A binder for the Knr4/Smi1-like domain-containing protein from Bacillota faced a mixed chemical problem. The site was rich in glutamates, whose carboxylates are costly to remove from water, yet it also held aliphatic and aromatic side chains that favor burial. A partner had to accommodate both on one surface. All structures and binding effects described here were predicted by computation, and none is an experimental result.

The target sequence was: MNKKIGEFIIWANENGWDITPKSGFQLNLDSSILSRYKEIPNEYLDFLSVVEKCMTPNEETWFICENEFNNSSDSAFKWNEYELLSLEAAMDDTIWKSEITAWWDNYLPIVMSVDGGYSFYAIDLTNDKGAIVRGYEPEFEEVDKVANSLEEFLELIMSSSIGFQ

The starting design, a 67-residue minibinder, was: DRRYERLIGYLYAAARRAEGNPFMRRRVERLADTLYEDYPSDPDVQAIYYAFKNSGGDVDALLAALA

Co-folded model of the target and the binder:
């Protein structure tokens, strides 16, 4: 297990998060995810291989895990919910829809939040590969960089430099 | 104005899905506030915003104003 991921699991438990480790080291992502995102960082695959569920104490922010990616979760929110909301808003504008899809092809969502509004964190798979970005409503596809890697992102959470409730 | 058109699209889509969905209902409220904050002097925005607020947050009144 990646050392930082292990530290995060302990920290999250101690800080009242609803975090459920997997009983084993395994990951079976749906083929549609693997075909869309061919170069998912190994650090994130490692996280998905050991964490089954990860949710903040107030239950309004969560890491997107295997069950969400595979559409086998009972969550009201799909792993790509904000992409789908953007596509619906575009209605019949095929140019805008193409821009939305092209953008989300290059940004893998890893955290979703409804805490005070719709927001997310994603992995940049294109311009700054492995960096973590944050987006929020109304224009989800306008993001800011918040960390250089998943490892740094987890460290920022544990140090309260990125705050969740 | 690209932002204006996108905000209208987001608001319309959220409003159509707000029935029986408290998360989407709160999103409609936030989007309406954002639209008015960004375009407070636009007469069409004023009409949309006040149709929603003066009706006590009636999403059907909002949808009619968007039409």
């Amino acid at each position: 297990m990646n050392k930082k991921i292990g530290e995060f699991i302990i920290w999250a438990n101690e800080n009242g998060w609803d975090i459920t480790p997997k009983s084993g080291f395994q990951l079976n992502l749906d083929s549609s995810i693997l075909s869309r995102y061919k170069e998912i960082p190994n650090e994130y695959l490692d996280f998905l291989s050991v964490v089954e569920k990860c949710m903040t104490p107030n239950e309004e922010t969560w890491f997107i895990c295997e069950n969400e990616f595979n559409n086998s979760s009972d969550s009201a929110f799909k792993w790509n919910e904000y992409e789908l909301l953007s596509l619906e808003a575009a209605m019949d504008d095929t140019i805008w829809k193409s821009e939305i899809t092209a953008w989300w092809d290059n940004y893998l969502p890893i955290v979703m939040s409804v805490d005070g509004g719709y927001s997310f964190y994603a992995i940049d798979l294109t311009n700054d590969k492995g960096a973590i970005v944050r987006g929020y409503e109304p224009e989800f596809e306008e993001v800011d960089k918040v960390a250089n890697s998943l490892e740094e992102f987890l460290e920022l959470i544990m140090s309260s430099s990125i705050g969740f409730q | 104005d690209r932002r204006y058109e996108r905000l209208i699209g987001y608001l319309y889509a959220a409003a159509r899905r707000a029935e029986g969905n408290p998360f989407m209902r709160r999103r409609v409220e936030r989007l309406a506030d954002t639209l008015y904050e960004d375009y407070p002097s636009d007469p069409d925005v004023q009409a949309i915003y006040y149709a929603f607020k003066n009706s006590g947050g009636d999403v059907d009144a909002l949808l009619a104003a968007l039409a």

Each trial mutated the parent, meaning the best design so far, and was compared with it. Throughout, residues numbered below 40 belong to the binder, and those with higher numbers to the target.

Trial 1 made G9H+Y10A in the binder's first helix. G9 had only grazed target A89, whereas Y10 had hydrogen-bonded to S86 and the P138 backbone and rested against S86, A89, P138 and E139. The pair was predicted to weaken binding greatly. H9 reached A89 and M91 and bonded to the A89 backbone, but A10 kept only a marginal contact with A89. Removing the well-connected tyrosine probably cost more than the histidine could supply.

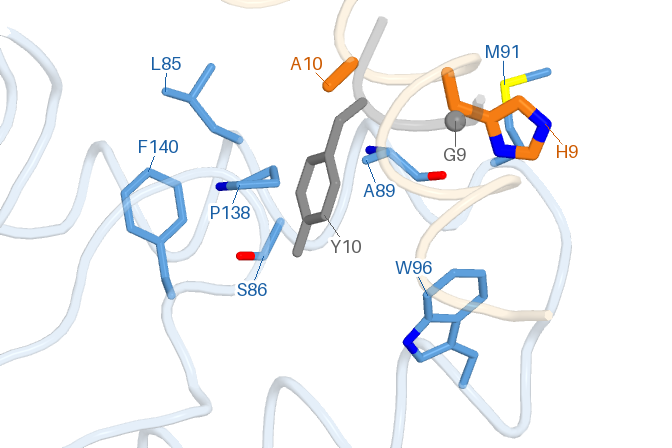
G9H+Y10A near target S86, A89, M91 and P138, with old side chains in gray, new ones in orange and target residues in blue. Here and below, any dashes link polar atoms that lie close in one sampled model; the text goes by what most predictions agree on, which may be fewer bonds.

Trial 2 combined G9H with D38E, pairing the glycine beside target A89 with a second-helix aspartate that made no persistent contact. The result was a better predicted binder and became the parent. H9 lay against A89, M91 and W96, while E38 stayed out of the interface. A ring covering nonpolar surface that glycine left open was a plausible explanation, although neither mutation was tested alone. The result also pointed to Y10A as the liability in trial 1.

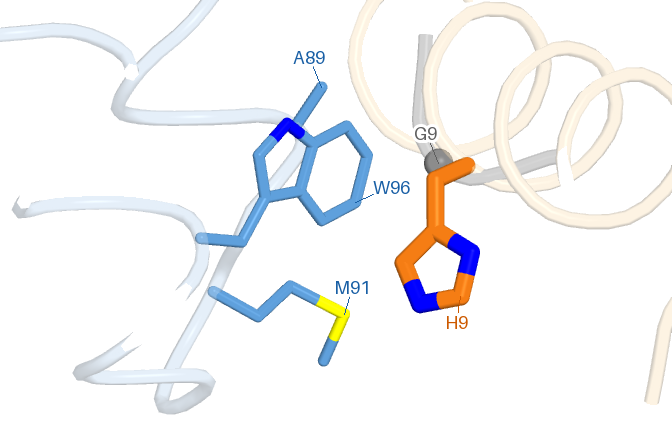
G9H beside target A89, M91 and W96.

Trial 3 introduced R27Q+L31I in the second helix. R27 had lain against target Y118 and formed a salt bridge with E137, and L31 had just brushed P138. Predicted binding weakened sharply. Q27 retained the Y118 contact and bonded to its backbone but lost E137, while I31 remained peripheral. The binder also settled differently, separating R6 from E139 and L7 from P138. The new arrangement may have fitted less well, but the two mutations could not be judged separately.

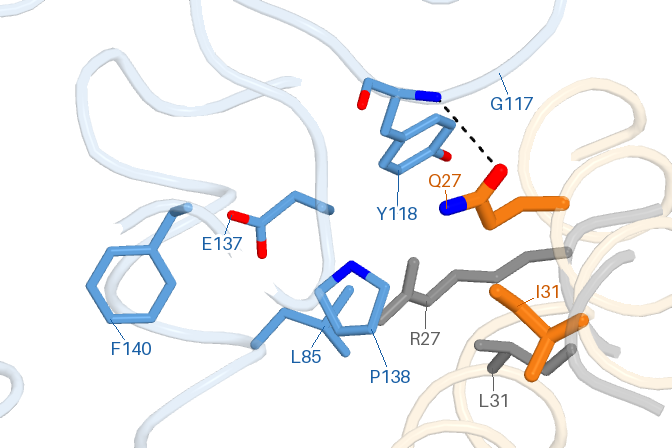
R27Q+L31I near target Y118, E137 and P138.

Trial 4 made R27Y alone, again replacing the arginine that touched target Y118 and E137. This mutation was predicted to strengthen binding, and it joined G9H and D38E in the parent. Y27 contacted both L85 and Y118, with a backbone hydrogen bond to Y118. The binder repositioned, and R6 exchanged its E139 salt bridge for one with E141. The bridge to E137 was evidently dispensable, and a broad ring probably suited the leucine and tyrosine here better than a flexible polar chain.

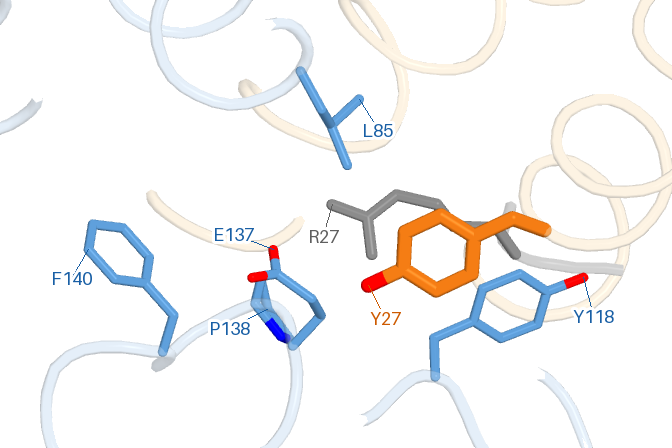
R27Y among target L85, Y118, E137 and P138.

Trial 5 tested Y10R. In the new parent, Y10 touched target L85, S86, A89 and P138 and hydrogen-bonded to S86. The variant was a much poorer predicted binder. R10 preserved the hydrogen bond, reached W96 and made salt bridges with E139 and E141, but it left L85 and P138, and R6 lost E141. Added charge pairing apparently could not replace a ring fitted between the target's helix and loop.

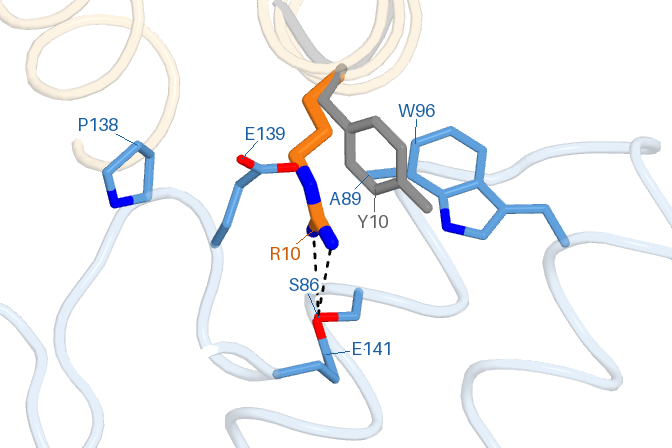
Y10R near target S86, A89, E139 and E141, with the old binder superimposed on the new pose.

Trial 6 made R6L+H9S in the first helix. R6 had contacted target P138, bonded to its backbone and paired with E141, while H9 had rested on A89 and W96. Together the mutations were predicted to weaken binding substantially. L6 lay against P138 and E139 without either polar interaction, and S9 reached only A89. Leucine cannot compensate a carboxylate and serine covers little surface, so either change could have contributed.

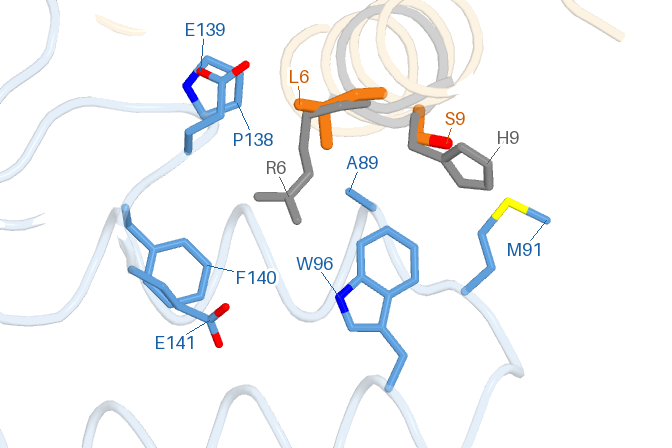
R6L+H9S near target A89, W96, P138 and E141.

Trial 7 paired R6Q with F23M. Besides the arginine at target P138 and E141, this replaced a second-helix phenylalanine that contacted W62, F77 and V114. Binding was predicted to be far weaker. Q6 hydrogen-bonded to E139 but formed no salt bridge, and neighboring R3 lost its own bridge to E139. M23 kept the phenylalanine's partners and added A76. Lost charge pairing was a reasonable suspect, though methionine may also have fitted less snugly than a rigid ring.

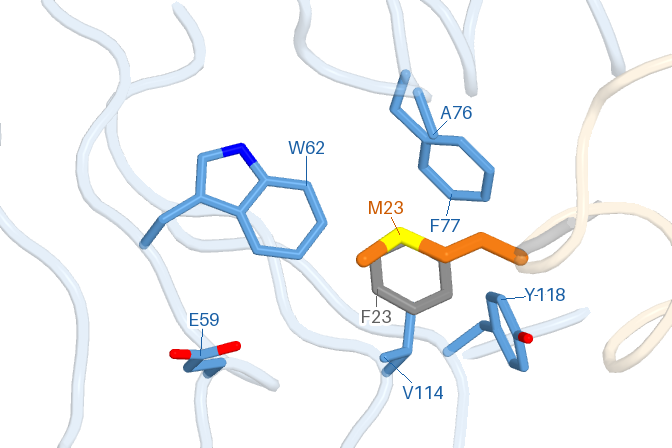
F23M among target W62, A76, F77 and V114.

Trial 8 introduced R17M+N21M. R17, in the first helix, had paired with target E81 and extended along L84, L85 and E88. N21, in the following loop, had touched A76 and F77 and hydrogen-bonded to E81 and the A76 backbone. This design was a far poorer predicted binder. M17 kept L85 and E88, but M21 scarcely reached E81. Neither methionine side chain could donate a hydrogen bond, so E81 lost two polar partners at once, a likely source of the penalty.

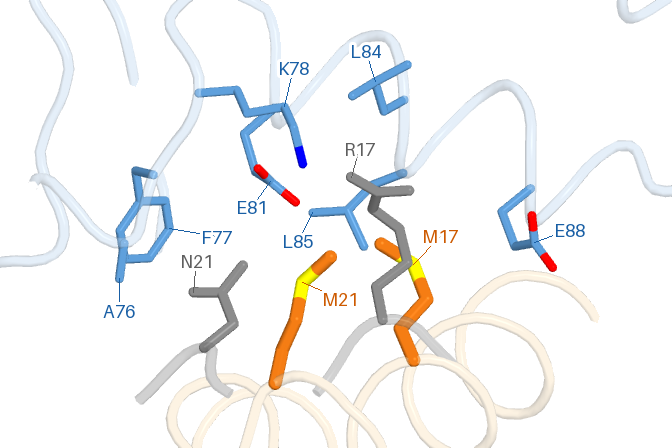
R17M+N21M near target A76, F77, E81, L85 and E88.

Trial 9 made R17P, changing only the arginine that spanned target E81, L84, L85 and E88. The model predicted a large weakening of binding. P17 had no lasting contact with the target. Proline also lacks the backbone amide hydrogen used in a helix, so local distortion may have compounded the loss of the long, charged side chain.

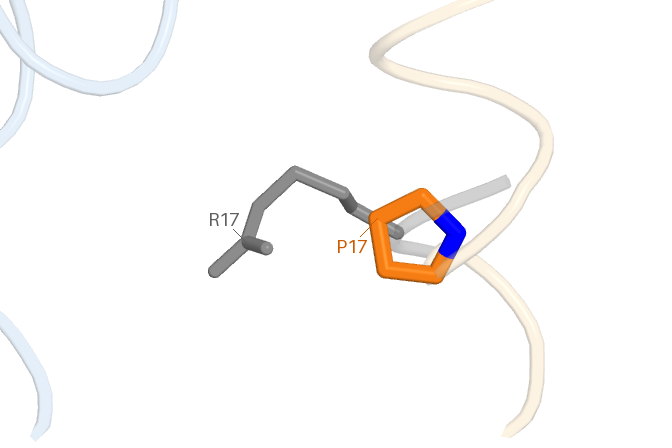
R17P, with the old binder superimposed on the new pose and no target residue near enough to draw.

Trial 10 combined Y10A with F23Y, altering the ring beside target L85, S86, A89 and P138 and the ring beside W62, F77 and V114. The combination was predicted to weaken binding severely. A10 touched only P138, and Y23 kept F77 and V114 but lost W62. The added hydroxyl may have been awkward there, but Y10A had already accompanied a large loss and might have sufficed by itself.

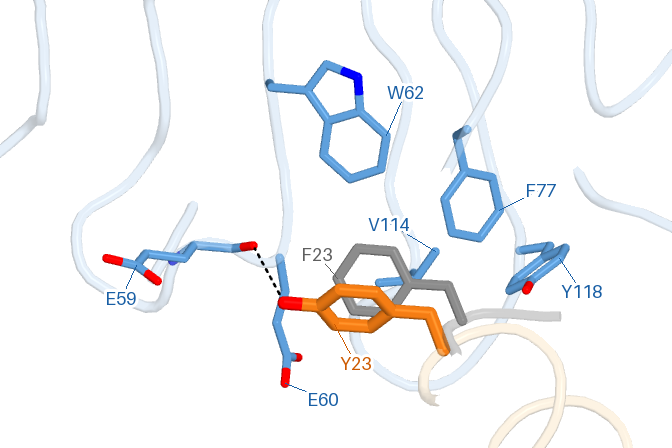
F23Y beside target W62, F77 and V114.

Trial 11 tested R3I near the start of the first helix, where the arginine's one interaction was a salt bridge with target E139. A much poorer predicted binder resulted. I3 made only glancing contact with E139, and farther away the H9 contact with W96 and the N21 bond to E81 disappeared. The charge pair may have helped hold the whole helix in position.

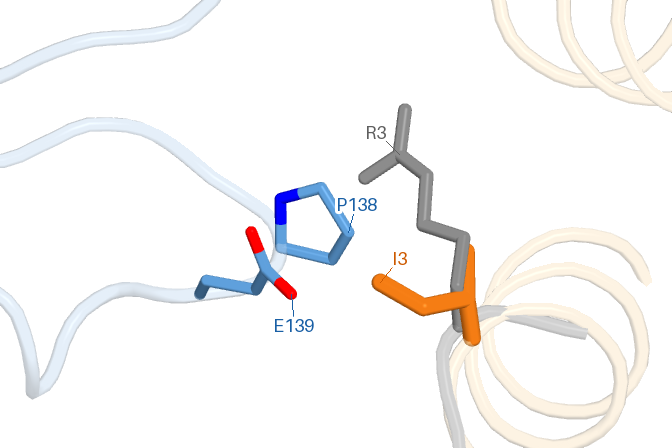
R3I near target P138 and E139.

Trial 12 made A13I+F23I. A13, in the first helix, had sat against target L85, E88 and A89, and F23 against W62, F77 and V114. Predicted binding again weakened greatly. I13 lost L85 despite its greater size, R17 lost L84 and L85, and I23 retained only V114 of those three partners. Isoleucine was perhaps too bulky at position 13 and too short to reach the aromatic residues from position 23, though their effects were not separated.

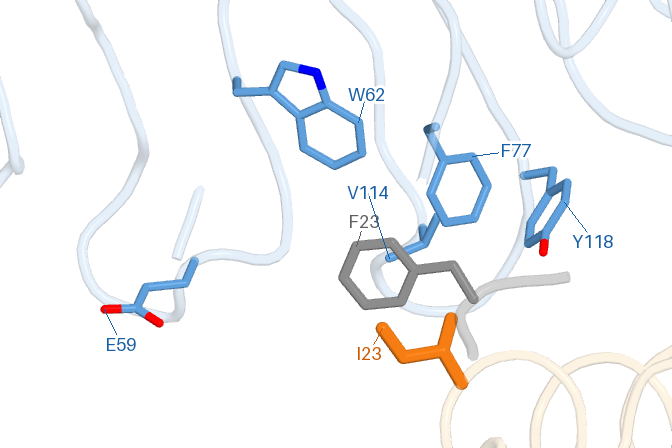
F23I near target W62, F77 and V114.

Trial 13 introduced Y10S+R17S, replacing the tyrosine at target L85, S86, A89 and P138 and the arginine at E81, L84, L85 and E88. The design was a far poorer predicted binder, and it could not be placed reliably on the target. No new contacts could therefore be assigned. Shortening two major side chains probably left too little to anchor the first helix.

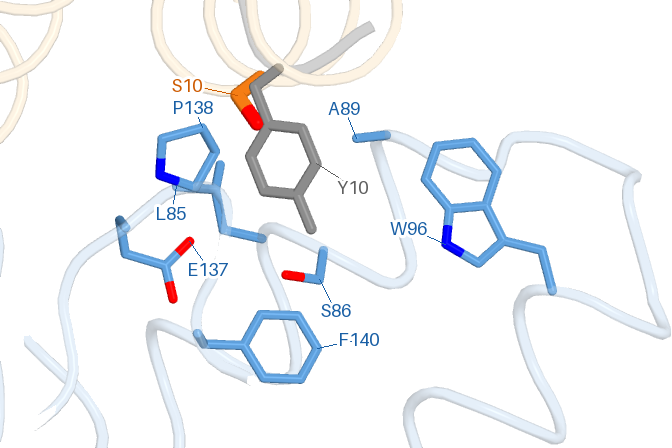
Y10S near target L85, S86, A89 and P138.

Trial 14 made N21D at the loop asparagine that touched target F77 and bonded to E81 and the A76 backbone. Although it hardly altered side-chain size, the mutation was predicted to weaken binding greatly. D21 lost both hydrogen bonds and only skimmed F77. Like methionine, aspartate lacks the amide donor that this position seemed to need, and its negative charge probably also repelled E81.

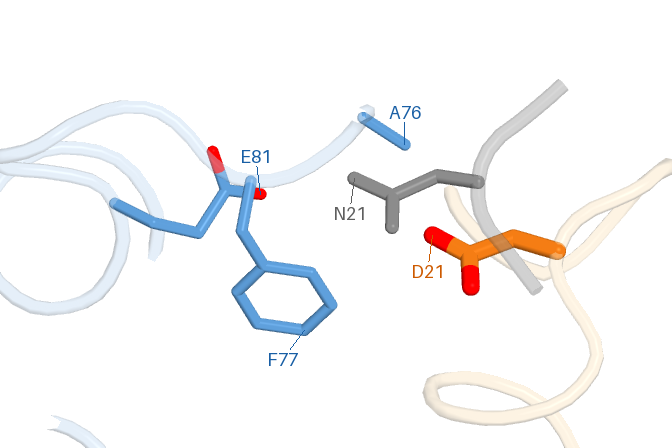
N21D beside target A76, F77 and E81.

Trial 15 paired Y10V with Y27M. Y10 had spanned target L85, S86, A89 and P138, while Y27 had contacted L85 and Y118. The outcome was a much poorer predicted binder. V10 kept L85 and P138 but lost A89 and the S86 hydrogen bond. M27 touched Y82, L85, Y118 and E137 but lacked the backbone bond to Y118. Every replacement of Y10 had accompanied a large loss, making valine the likelier cause and leaving the effect of methionine uncertain.

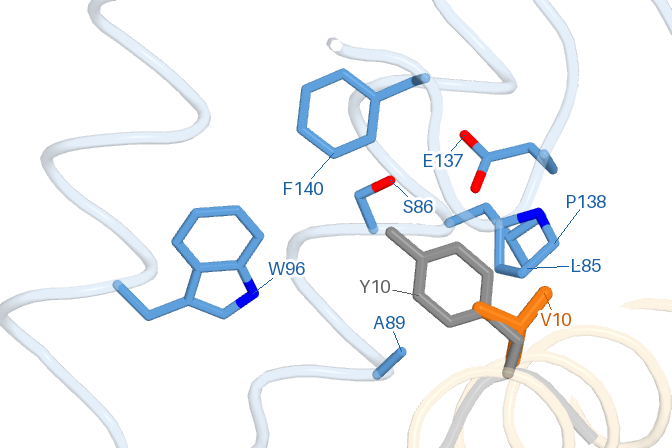
Y10V near target L85, S86, A89 and P138.

Trial 16 tested R30E in the second helix, where the arginine lay against target Y118 and hydrogen-bonded to the G116 backbone. Predicted binding was essentially unchanged, and the parent was retained. E30 kept the Y118 contact without the hydrogen bond. Tolerance of a charge reversal suggested that this position contributed little through its charge.

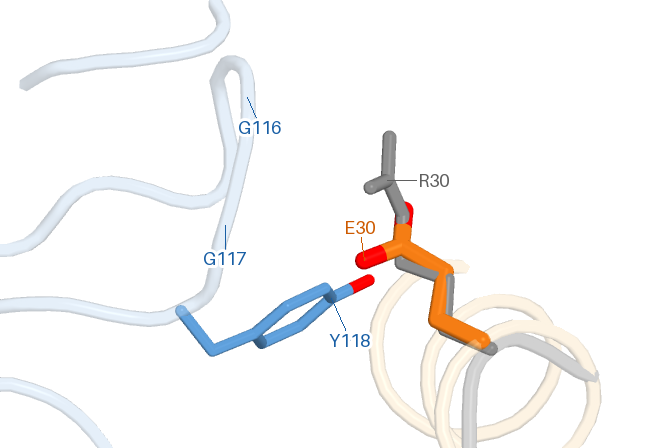
R30E near target G116, G117 and Y118.

The best design overall was the one from trial 4, carrying G9H+R27Y+D38E. It was a far better predicted binder than the starting design, and its interface was modelled with confidence.

Its sequence was: DRRYERLIHYLYAAARRAEGNPFMRRYVERLADTLYEEYPSDPDVQAIYYAFKNSGGDVDALLAALA

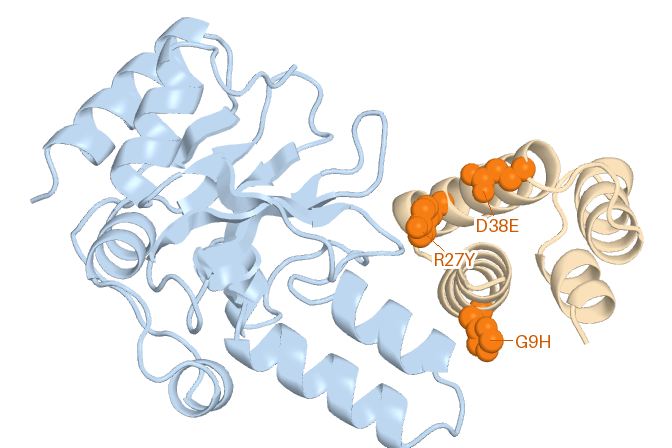
The final complex, with the target in pale blue, the binder in pale orange and side chains that differ from the start as orange spheres.

For this target, the predictions favored rings over the nonpolar surface. Tyrosine at binder position 10 had the strongest support, spanning target L85, A89 and P138 while bonding to S86, and tyrosine at 27 improved on arginine beside L85 and Y118. Histidine at 9 against A89 and W96, a small alanine at 13, and phenylalanine at 23 against W62, F77 and V114 were also favored, although that evidence came from paired mutations.

Around these contacts, the predictions favored arginines at 3, 6 and 17, facing target E139, E141 and E81 respectively, and a neutral asparagine at 21 to donate hydrogen bonds to E81 and the A76 backbone. Position 30 accepted either charge. The changes to avoid were shrinking Y10 or trading it for salt bridges, stripping the charge from those three arginines, putting proline at 17, and placing a carboxylate at 21 beside E81.